The target is a cytidyltransferase-like protein.

Target sequence: MTDKTVMASGCFDLLHAGHIAFFKTAAKYGKLHVFLGRDENLKLLKGKAPYFSQEERKFMVGAVRFVEQAYIASGMGMLDFADDMRALKPDYFIVNSDGFTPGKK

Starting antibody Fv, numbered sequentially along each chain: VH: QVQLQESGPGLVAPSQSLSITCTVSGFSETTYVDNWVRQPPGKGLEWLGMIFDKGFTFYNSALKSRLSISKDNSKSQVFLKMNSLHTDDTARYYCARLTDKGIAYWGQGTTLTVSS VL: DIVLTQSPASLSASVGETVTITCRASGNIGTLLAWYQQKQGKSPQLLVYYASYLADGVPSRFSGSGSGTQYSLKINSLQPDDFGSYYCQHSHIVPYTFGGGTKLEIK

Predicted structure:
Amino acid sequence: MTDKTVMASGCFDLLHAGHIAFFKTAAKYGKLHVFLGRDENLKLLKGKAPYFSQEERKFMVGAVRFVEQAYIASGMGMLDFADDMRALKPDYFIVNSDGFTPGKK
Amino acid sequence: QVQLQESGPGLVAPSQSLSITCTVSGFSETTYVDNWVRQPPGKGLEWLGMIFDKGFTFYNSALKSRLSISKDNSKSQVFLKMNSLHTDDTARYYCARLTDKGIAYWGQGTTLTVSS
Amino acid sequence: DIVLTQSPASLSASVGETVTITCRASGNIGTLLAWYQQKQGKSPQLLVYYASYLADGVPSRFSGSGSGTQYSLKINSLQPDDFGSYYCQHSHIVPYTFGGGTKLEIK
């Protein structure tokens, strides 16, 4: 019960205080696992590559104390995390307006 | 273009189980999440749960022990099952499809009455 | 779970008036809020997504706004067709929730 798993996904390029506040909020629900969009996927969806590579974004996000672990999403498209979600089996899925997620344009 | 249609039993006795089928047609987009929502007579909307395109599910916290959502992509069908029915489960049950523009596609709903 | 509190629960207004319905979230939902209209005996219809974007086919007299925990739906120049119930709904964290609804009656 106390070891719930929380999943978040997004780009998290140019990490800023708003991202950290979001991670802090998400971590209140349990162990936070963050999945980062691939560089090629973000270029396809947003029309331009992120400023930081996926490996740089993974390293930076994984260093945030509210984040249990950071990952590179395994898929493509708007639901690039779908296979990761099946593997992780999270108790909660949380979305920030800064990233690509279901129900966001 | 897009149509969702719910099909269910209509009337069920207390303590029995509900099974409702949502059939989806005309949808060409690749990004969506299917939801179940219910509305008791004269009351508001209550979110029941969702199923992602690869089959992972989330449920309403209060109802989680009684709910099961599954899908058959080959038939474009989504299923809702609910066990241990009470009379206060009487409601209209909707399936609805979440896209990048919110829950934009709703079925007409099917009414479930739980009565002895 | 995020609780959405709508105000008012019911509202009467005349054709041509401007009304505002509010939705307050128990926690920050990052503008991940939608508004739905439900006419008597019909399915809900999406009006607004991401707090402020109008769904296809929705008249421009509808507008949504807000951020953080406070959100509003504004209807300018009320028309007879606007009678019905209005619900807010968040998509910030699963489980999703709806507000309790606002019934709009035209005088």
């Amino acid at each position: 019960m106390t070891d719930k798993t929380v999943m978040a996904s997004g780009c998290f390029d140019l990490l800023h205080a708003g991202h950290i506040a979001f991670f802090k909020t998400a971590a209140k629900y349990g162990k936070l696992h963050v999945f980062l969009g691939r560089d090629e996927n973000l270029k396809l969806l947003k029309g331009k590559a992120p400023y930081f590579s996926q490996e740089e974004r993974k390293f930076m996000v994984g260093a945030v104390r509210f984040v249990e672990q950071a990952y590179i999403a395994s898929g493509m498209g708007m639901l690039d995390f779908a296979d990761d979600m099946r593997a992780l089996k999270p108790d909660y899925f949380i979305v920030n307006s800064d990233g690509f997620t279901p129900g966001k344009k | 273009q897009v149509q969702l249609q719910e099909s269910g039993p209509g009337l069920v006795a207390p303590s029995q189980s509900l099974s409702i089928t949502c059939t989806v047609s005309g949808f060409s987009e690749t990004t969506y999440v299917d939801n179940w929502v219910r509305q008791p007579p004269g009351k508001g909307l209550e979110w029941l749960g969702m199923i992602f395109d690869k089959g992972f599910t989330f449920y309403n916290s209060a109802l989680k022990s009684r709910l099961s959502i599954s899908k058959d992509n080959s038939k474009s069908q989504v299923f809702l099952k609910m066990n241990s029915l009470h009379t206060d489960d009487t409601a209209r049950y909707y399936c609805a499809r979440l896209t990048d523009k919110g829950i934009a596609y709703w079925g007409q709903g099917t009414t479930l009455t739980v009565s002895s | 779970d995020i609780v959405l509190t709508q105000s008012p629960a019911s509202l009467s207004a005349s054709v041509g008036e401007t009304v505002t319905i509010t939705c307050r979230a128990s926690g920050n939902i990052g503008t991940l809020l939608a508004w739905y209209q439900q006419k008597q005996g019909k399915s809900p219809q999406l009006l607004v997504y991401y707090a402020s974007y109008l769904a296809d086919g929705v008249p421009s007299r509808f507008s949504g706004s807000g951020s953080g925990t406070q959100y509003s739906l504004k209807i300018n120049s009320l028309q007879p067709d606007d009678f019905g119930s209005y619900y807010c709904q968040h998509s910030h964290i699963v489980p999703y929730t709806f507000g309790g609804g606002t019934k709009l009656e035209i005088k």

All structures and binding outcomes here are computed predictions, not measurements.

## Mutant 1

Problem: Heavy-chain Thr31 rests against target Met78 and Leu79, while light-chain Tyr96 has no steady target contact. What does heavy-chain Thr31Ser/light-chain Tyr96Trp do to the starting design?

Solution: The modelled interaction gets stronger, and this mutant becomes the baseline. Ser31 keeps the same partners, and Trp96 still has no steady contact. Heavy-chain Val33 and Phe52 now reach target Leu79, and heavy-chain Lys54 settles against its salt-bridge partner, target Asp83. Closer packing may explain the gain, but neither edit can be credited alone.

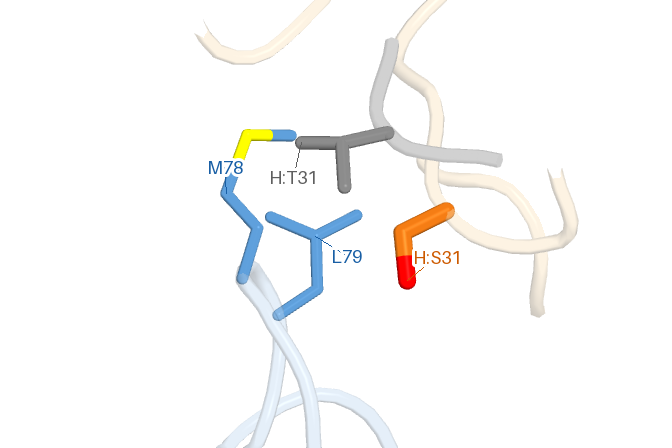
Heavy-chain Thr31Ser beside target Met78 and Leu79, with the old side chain gray, the new one orange and target residues blue. Only one of the repeated predictions is pictured each time, with dashes for its possible hydrogen bonds; a bond that most other predictions lack is treated as absent in the text.

## Mutant 2

Problem: Heavy-chain Ser31 touches target Met78 and Leu79, and light-chain Ile93 lies against target Tyr29 and Ile94. How does heavy-chain Ser31Ile/light-chain Ile93Arg fare?

Solution: The modelled interaction gets much weaker, so the baseline stands. No reliable complex is predicted. A charge on a hydrophobic patch or crowding at heavy-chain position 31 could be responsible.

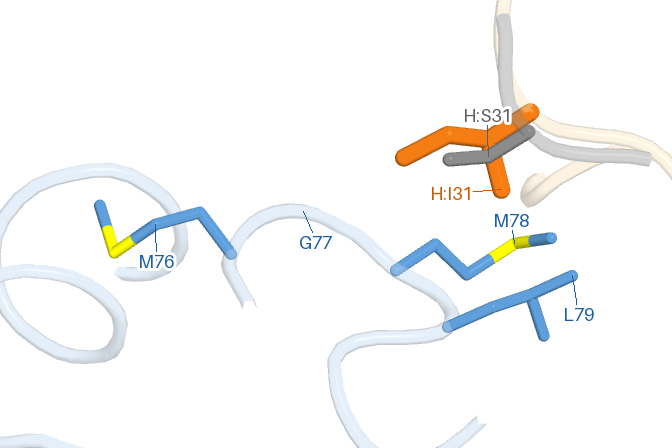
Heavy-chain Ser31Ile, overlaid on the baseline pose, near target Met78 and Leu79.

## Mutant 3

Problem: Heavy-chain Asp53, in CDR-H2, only grazes target Leu79 and Ala82. What follows from Asp53Thr?

Solution: A weaker modelled interaction follows, and the edit is dropped. Thr53 grazes only Leu79, and neighbouring heavy-chain Lys54 loses its packing against target Asp83. The aspartate may help position that lysine.

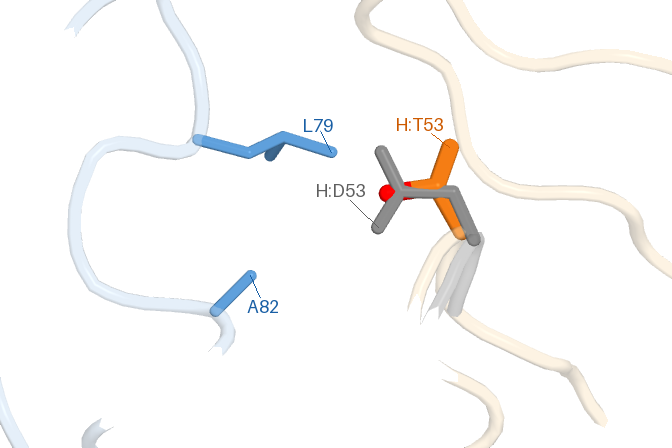
Heavy-chain Asp53Thr with target Leu79 and Ala82.

## Mutant 4

Problem: Light-chain Val94, in CDR-L3, sits against target Tyr92 and Phe93 and forms a backbone-to-backbone hydrogen bond with the latter. What does Val94Ala do?

Solution: It weakens the modelled interaction, so the baseline keeps valine. The backbone bond survives, but the packing disappears, as does the contact between heavy-chain Val33 and target Leu79. Alanine probably gives up side-chain contact with nothing in exchange.

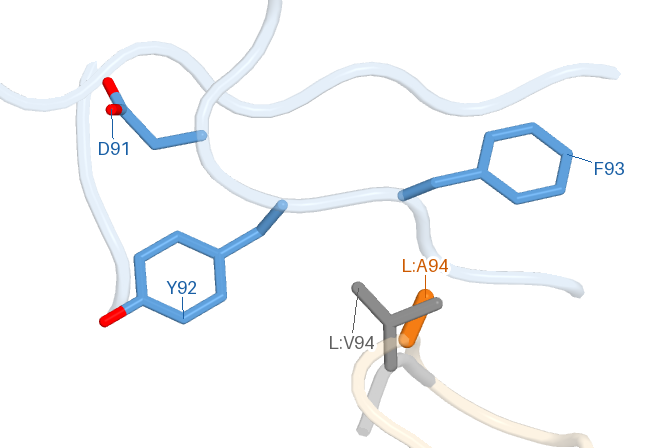
Light-chain Val94Ala with target Asp91, Tyr92 and Phe93.

## Mutant 5

Problem: Heavy-chain Lys54 touches target Ala82 and forms a salt bridge with Asp83. Light-chain Tyr53 meets target Lys104, and light-chain Ile93 meets target Tyr29 and Ile94. What happens with heavy-chain Lys54Asn plus light-chain Tyr53Arg/Ile93Ser?

Solution: The modelled interaction becomes far weaker, and none of the edits is kept. The binder cannot be placed with confidence. Plausible causes include removing the salt bridge, putting arginine near a target lysine and shrinking a hydrophobic side chain, but this mutant cannot separate them.

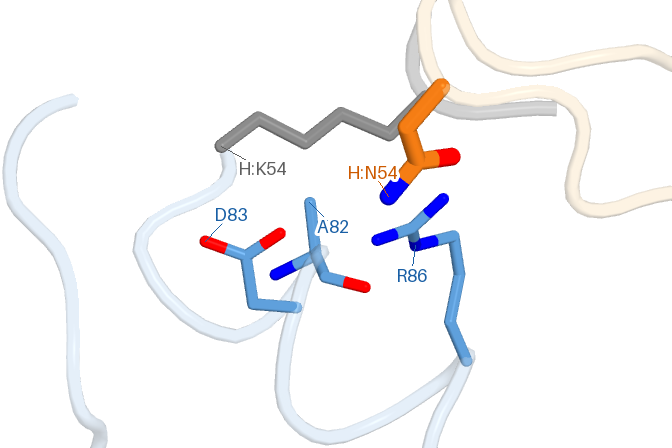
Heavy-chain Lys54Asn, overlaid on the baseline pose, with target Ala82, Asp83 and Arg86.

## Mutant 6

Problem: Light-chain Ile93 contacts target Tyr29 and Ile94 from CDR-L3. What is the effect of Ile93Pro alone?

Solution: This edit is enough to make the modelled interaction much weaker, and it is discarded. No dependable pose emerges. Proline lacks isoleucine's hydrophobic reach, and it may also distort a stretch of backbone that hydrogen-bonds to the target.

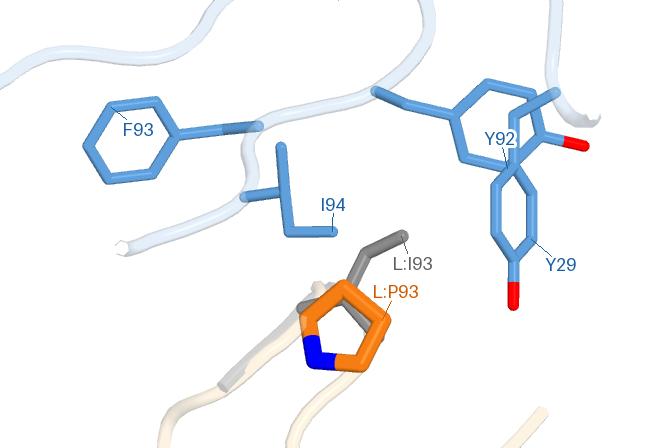
Light-chain Ile93Pro, placed on the baseline pose, among target Tyr29, Tyr92, Phe93 and Ile94.

## Mutant 7

Problem: Heavy-chain Lys54, in CDR-H2, lies against target Ala82 and pairs its charge with Asp83. How does Lys54Trp compare?

Solution: The modelled interaction is far weaker, and lysine stays. The binder adopts a different pose, with Trp54 against target Ala82, Met85 and Arg86. The bulky, neutral ring apparently cannot make up for the lost salt bridge.

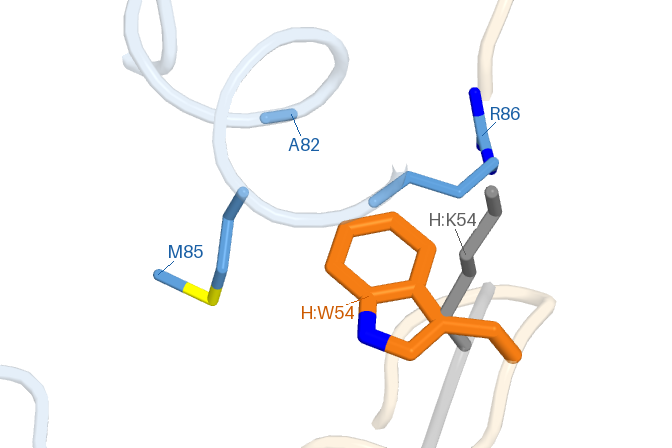
Heavy-chain Lys54Trp, with the baseline binder overlaid on the mutant's pose, beside target Ala82, Met85 and Arg86.

## Mutant 8

Problem: In CDR-L1, light-chain Gly30 hydrogen-bonds through its backbone to target Ser97, which light-chain Thr31 just brushes. In CDR-L2, light-chain Tyr50 touches target Pro102. What comes of Gly30Gln/Thr31Tyr/Tyr50Phe?

Solution: The modelled interaction stays about the same, and the baseline is retained. Gln30 only skims target Phe22 and Val95 through Ser97, Tyr31 has no steady partner, and Phe50 meets target Ser97, Thr101 and Lys104. Light-chain Leu32 trades target Ser97 for Thr101, heavy-chain Leu98 reaches target Pro102, and heavy-chain Asp100 gains a backbone hydrogen bond with target Gly103. Gains and losses seem to cancel.

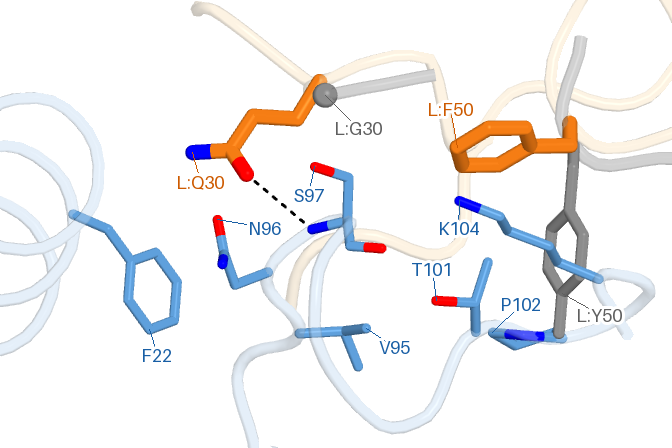
Light-chain Gly30Gln/Tyr50Phe with target residues including Phe22, Ser97, Thr101, Pro102 and Lys104.

## Mutant 9

Problem: Light-chain Gly30 has no side chain and reaches target Ser97 through a backbone hydrogen bond. What does Gly30Glu change?

Solution: The modelled interaction strengthens, and Glu30 joins the baseline. It lies against target Asn96 and Ser97 and hydrogen-bonds to the Ser97 backbone, although light-chain Leu32 loses touch with that serine. Glutamate probably suits this polar loop by adding both surface and a charged hydrogen-bond acceptor. Neutral glutamine made only faint contact here, though it came with other edits.

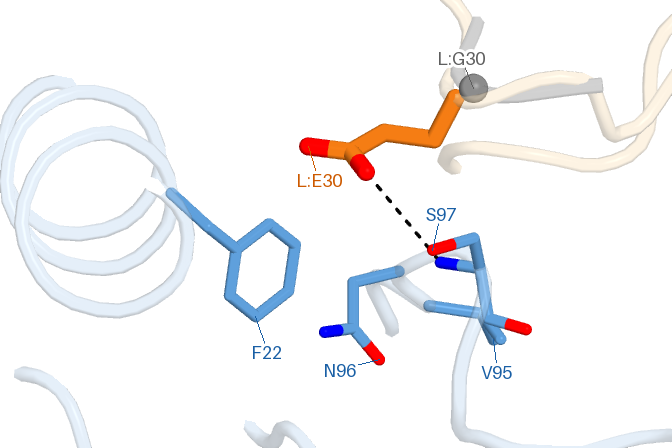
Light-chain Gly30Glu with target Phe22, Val95, Asn96 and Ser97.

## Mutant 10

Problem: Heavy-chain Phe52 nestles among target Leu79, Phe81, Met85 and Phe93, and heavy-chain Phe58 among target Met85, Pro90, Tyr92 and Phe93. Light-chain Tyr50 now touches target Ser97, Thr101 and Lys104, hydrogen-bonding to the Ser97 backbone. How does heavy-chain Phe52Trp/Phe58His plus light-chain Tyr50Trp fare?

Solution: The modelled interaction weakens sharply, leaving the baseline in place. The prediction settles on no trustworthy arrangement. Tryptophan may be too large at either site, or histidine too polar for its hydrophobic surroundings, but no edit is tested alone.

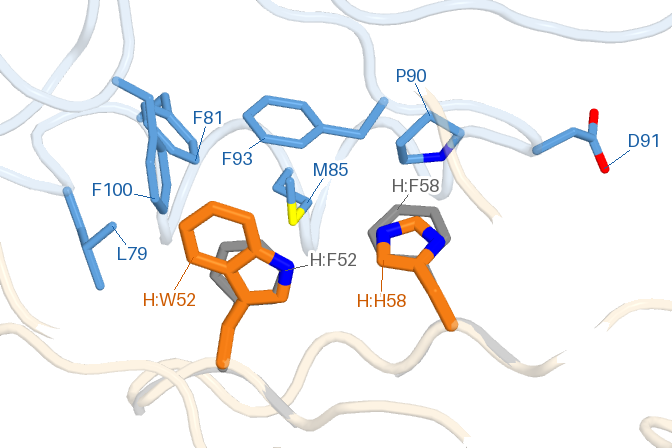
Heavy-chain Phe52Trp/Phe58His, overlaid on the baseline pose, with target residues including Leu79, Phe81, Met85, Pro90 and Phe93.

## Mutant 11

Problem: Heavy-chain Phe56, in CDR-H2, covers target Met85, Arg86, Lys89 and Pro90, while light-chain Ser91 grazes target Val95. What results from heavy-chain Phe56Met/light-chain Ser91Phe?

Solution: The modelled interaction gets weaker, and both edits are dropped. Met56 holds only Met85 and Lys89, and Phe91 still hardly reaches Val95. Losing the broad ring at position 56 is a likely cause, though the light-chain edit may contribute.

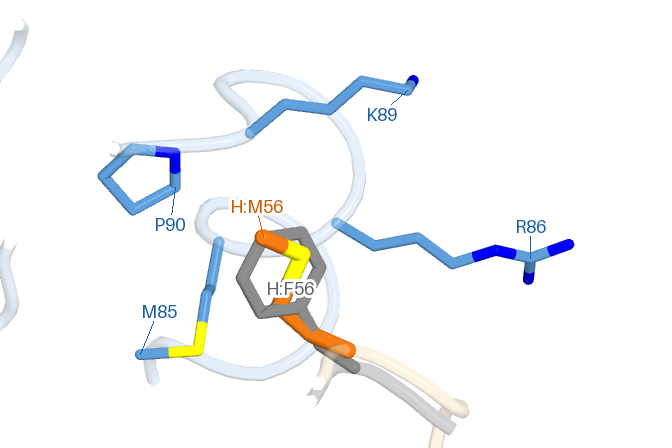
Heavy-chain Phe56Met with target Met85, Arg86, Lys89 and Pro90.

## Mutant 12

Problem: Heavy-chain Leu98, in CDR-H3, touches target Phe100. Light-chain Tyr49, in the framework, has no steady target contact. Light-chain Val94 rests on target Tyr92 and Phe93, with a backbone hydrogen bond to Phe93. What does heavy-chain Leu98Phe plus light-chain Tyr49Glu/Val94Thr do?

Solution: Together they make the modelled interaction stronger, and all three enter the baseline. Phe98 reaches target Met78 as well as Phe100, while Glu49 finds no steady partner. Thr94 gives up valine's packing but keeps the backbone bond and adds a hydrogen bond to the Phe93 backbone. The larger ring may help, as may threonine's hydroxyl, which alanine could not offer, but their shares are unknown.

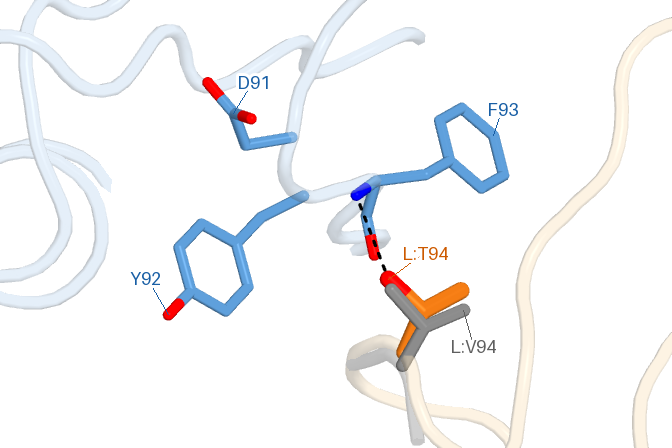
Light-chain Val94Thr with target Asp91, Tyr92 and Phe93.

## Mutant 13

Problem: Light-chain Ile93 now sits against target Tyr29, Tyr92 and Ile94. What happens with Ile93Gly?

Solution: The result is a much weaker modelled interaction, and the edit is set aside. No convincing complex is predicted. Glycine presumably leaves the hydrophobic patch uncovered and may loosen the loop.

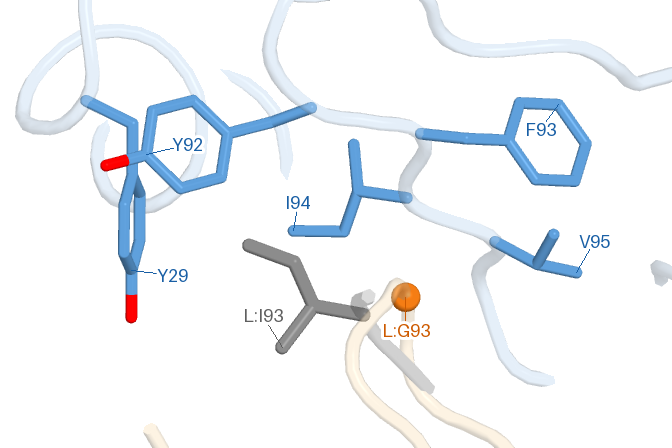
Light-chain Ile93Gly, placed on the baseline pose, near target Tyr29 and Tyr92 through Val95.

## Mutant 14

Problem: Light-chain Ile93Asn puts a polar side chain of roughly similar size where isoleucine meets target Tyr29, Tyr92 and Ile94. How does it compare?

Solution: The modelled interaction is again far weaker, so isoleucine remains. The binder's placement is uncertain. Taken with proline and glycine, and with the combined mutants carrying arginine or serine, this suggests that the site needs both bulk and hydrophobic character.

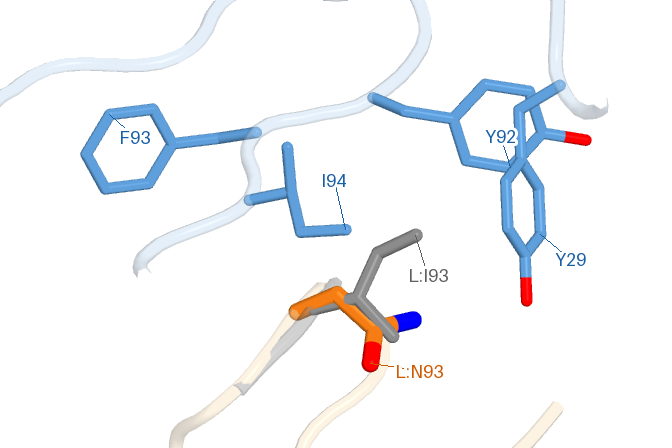
Light-chain Ile93Asn, overlaid on the baseline pose, with target Tyr29, Tyr92, Phe93 and Ile94.

## Mutant 15

Problem: Light-chain Tyr53, in CDR-L2, leans on target Lys104. What does Tyr53Trp do?

Solution: It leaves the modelled interaction essentially unchanged and is not carried forward. Trp53 touches the same lysine, so either ring appears to serve.

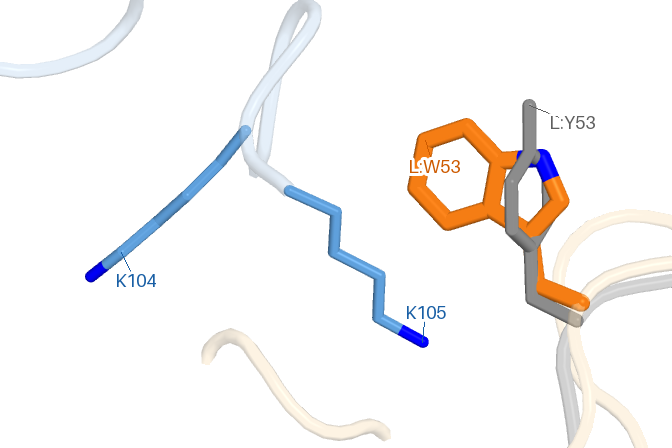
Light-chain Tyr53Trp with target Lys104 and Lys105.

## What the target wants

The best design carries heavy-chain Thr31Ser/Leu98Phe and light-chain Gly30Glu/Tyr49Glu/Val94Thr/Tyr96Trp, from mutants 1, 9 and 12. Its modelled interaction is far stronger than the starting design's, and its interface is predicted with confidence.

Final sequence: VH: QVQLQESGPGLVAPSQSLSITCTVSGFSETSYVDNWVRQPPGKGLEWLGMIFDKGFTFYNSALKSRLSISKDNSKSQVFLKMNSLHTDDTARYYCARFTDKGIAYWGQGTTLTVSS VL: DIVLTQSPASLSASVGETVTITCRASGNIETLLAWYQQKQGKSPQLLVEYASYLADGVPSRFSGSGSGTQYSLKINSLQPDDFGSYYCQHSHITPWTFGGGTKLEIK

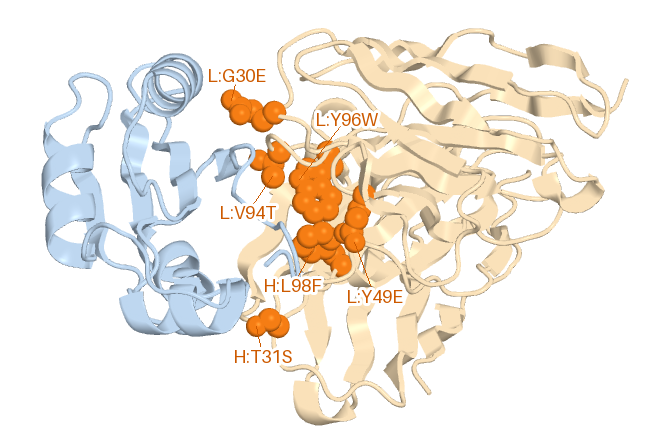
The final complex, with the target pale blue, the binder pale orange and the side chains that differ from the start as orange spheres.

The predictions favor hydrophobic cover over the target surface from Met78 to Ile94. Heavy-chain Phe52, Phe56 and Phe58 supply aromatic rings around target Met85, and light-chain Ile93 supplies a branched, nonpolar side chain against target Tyr29, Tyr92 and Ile94.

They also favor well-placed polar contacts: positive heavy-chain Lys54 opposite target Asp83, with heavy-chain Asp53 beside it, and light-chain Glu30 at target Asn96 and Ser97. Light-chain His92 and Thr94 pair their backbones with target Val95 and Phe93. A hydroxyl at light-chain position 94 and a ring at heavy-chain position 98 look useful, though only as part of a combined change.

The predictions argue against small, polar or proline residues at light-chain position 93, alanine at light-chain position 94, and losing the heavy-chain Lys54 charge. Combined mutants also caution against replacing the CDR-H2 phenylalanines, while a larger ring at light-chain position 53 brings no predicted gain.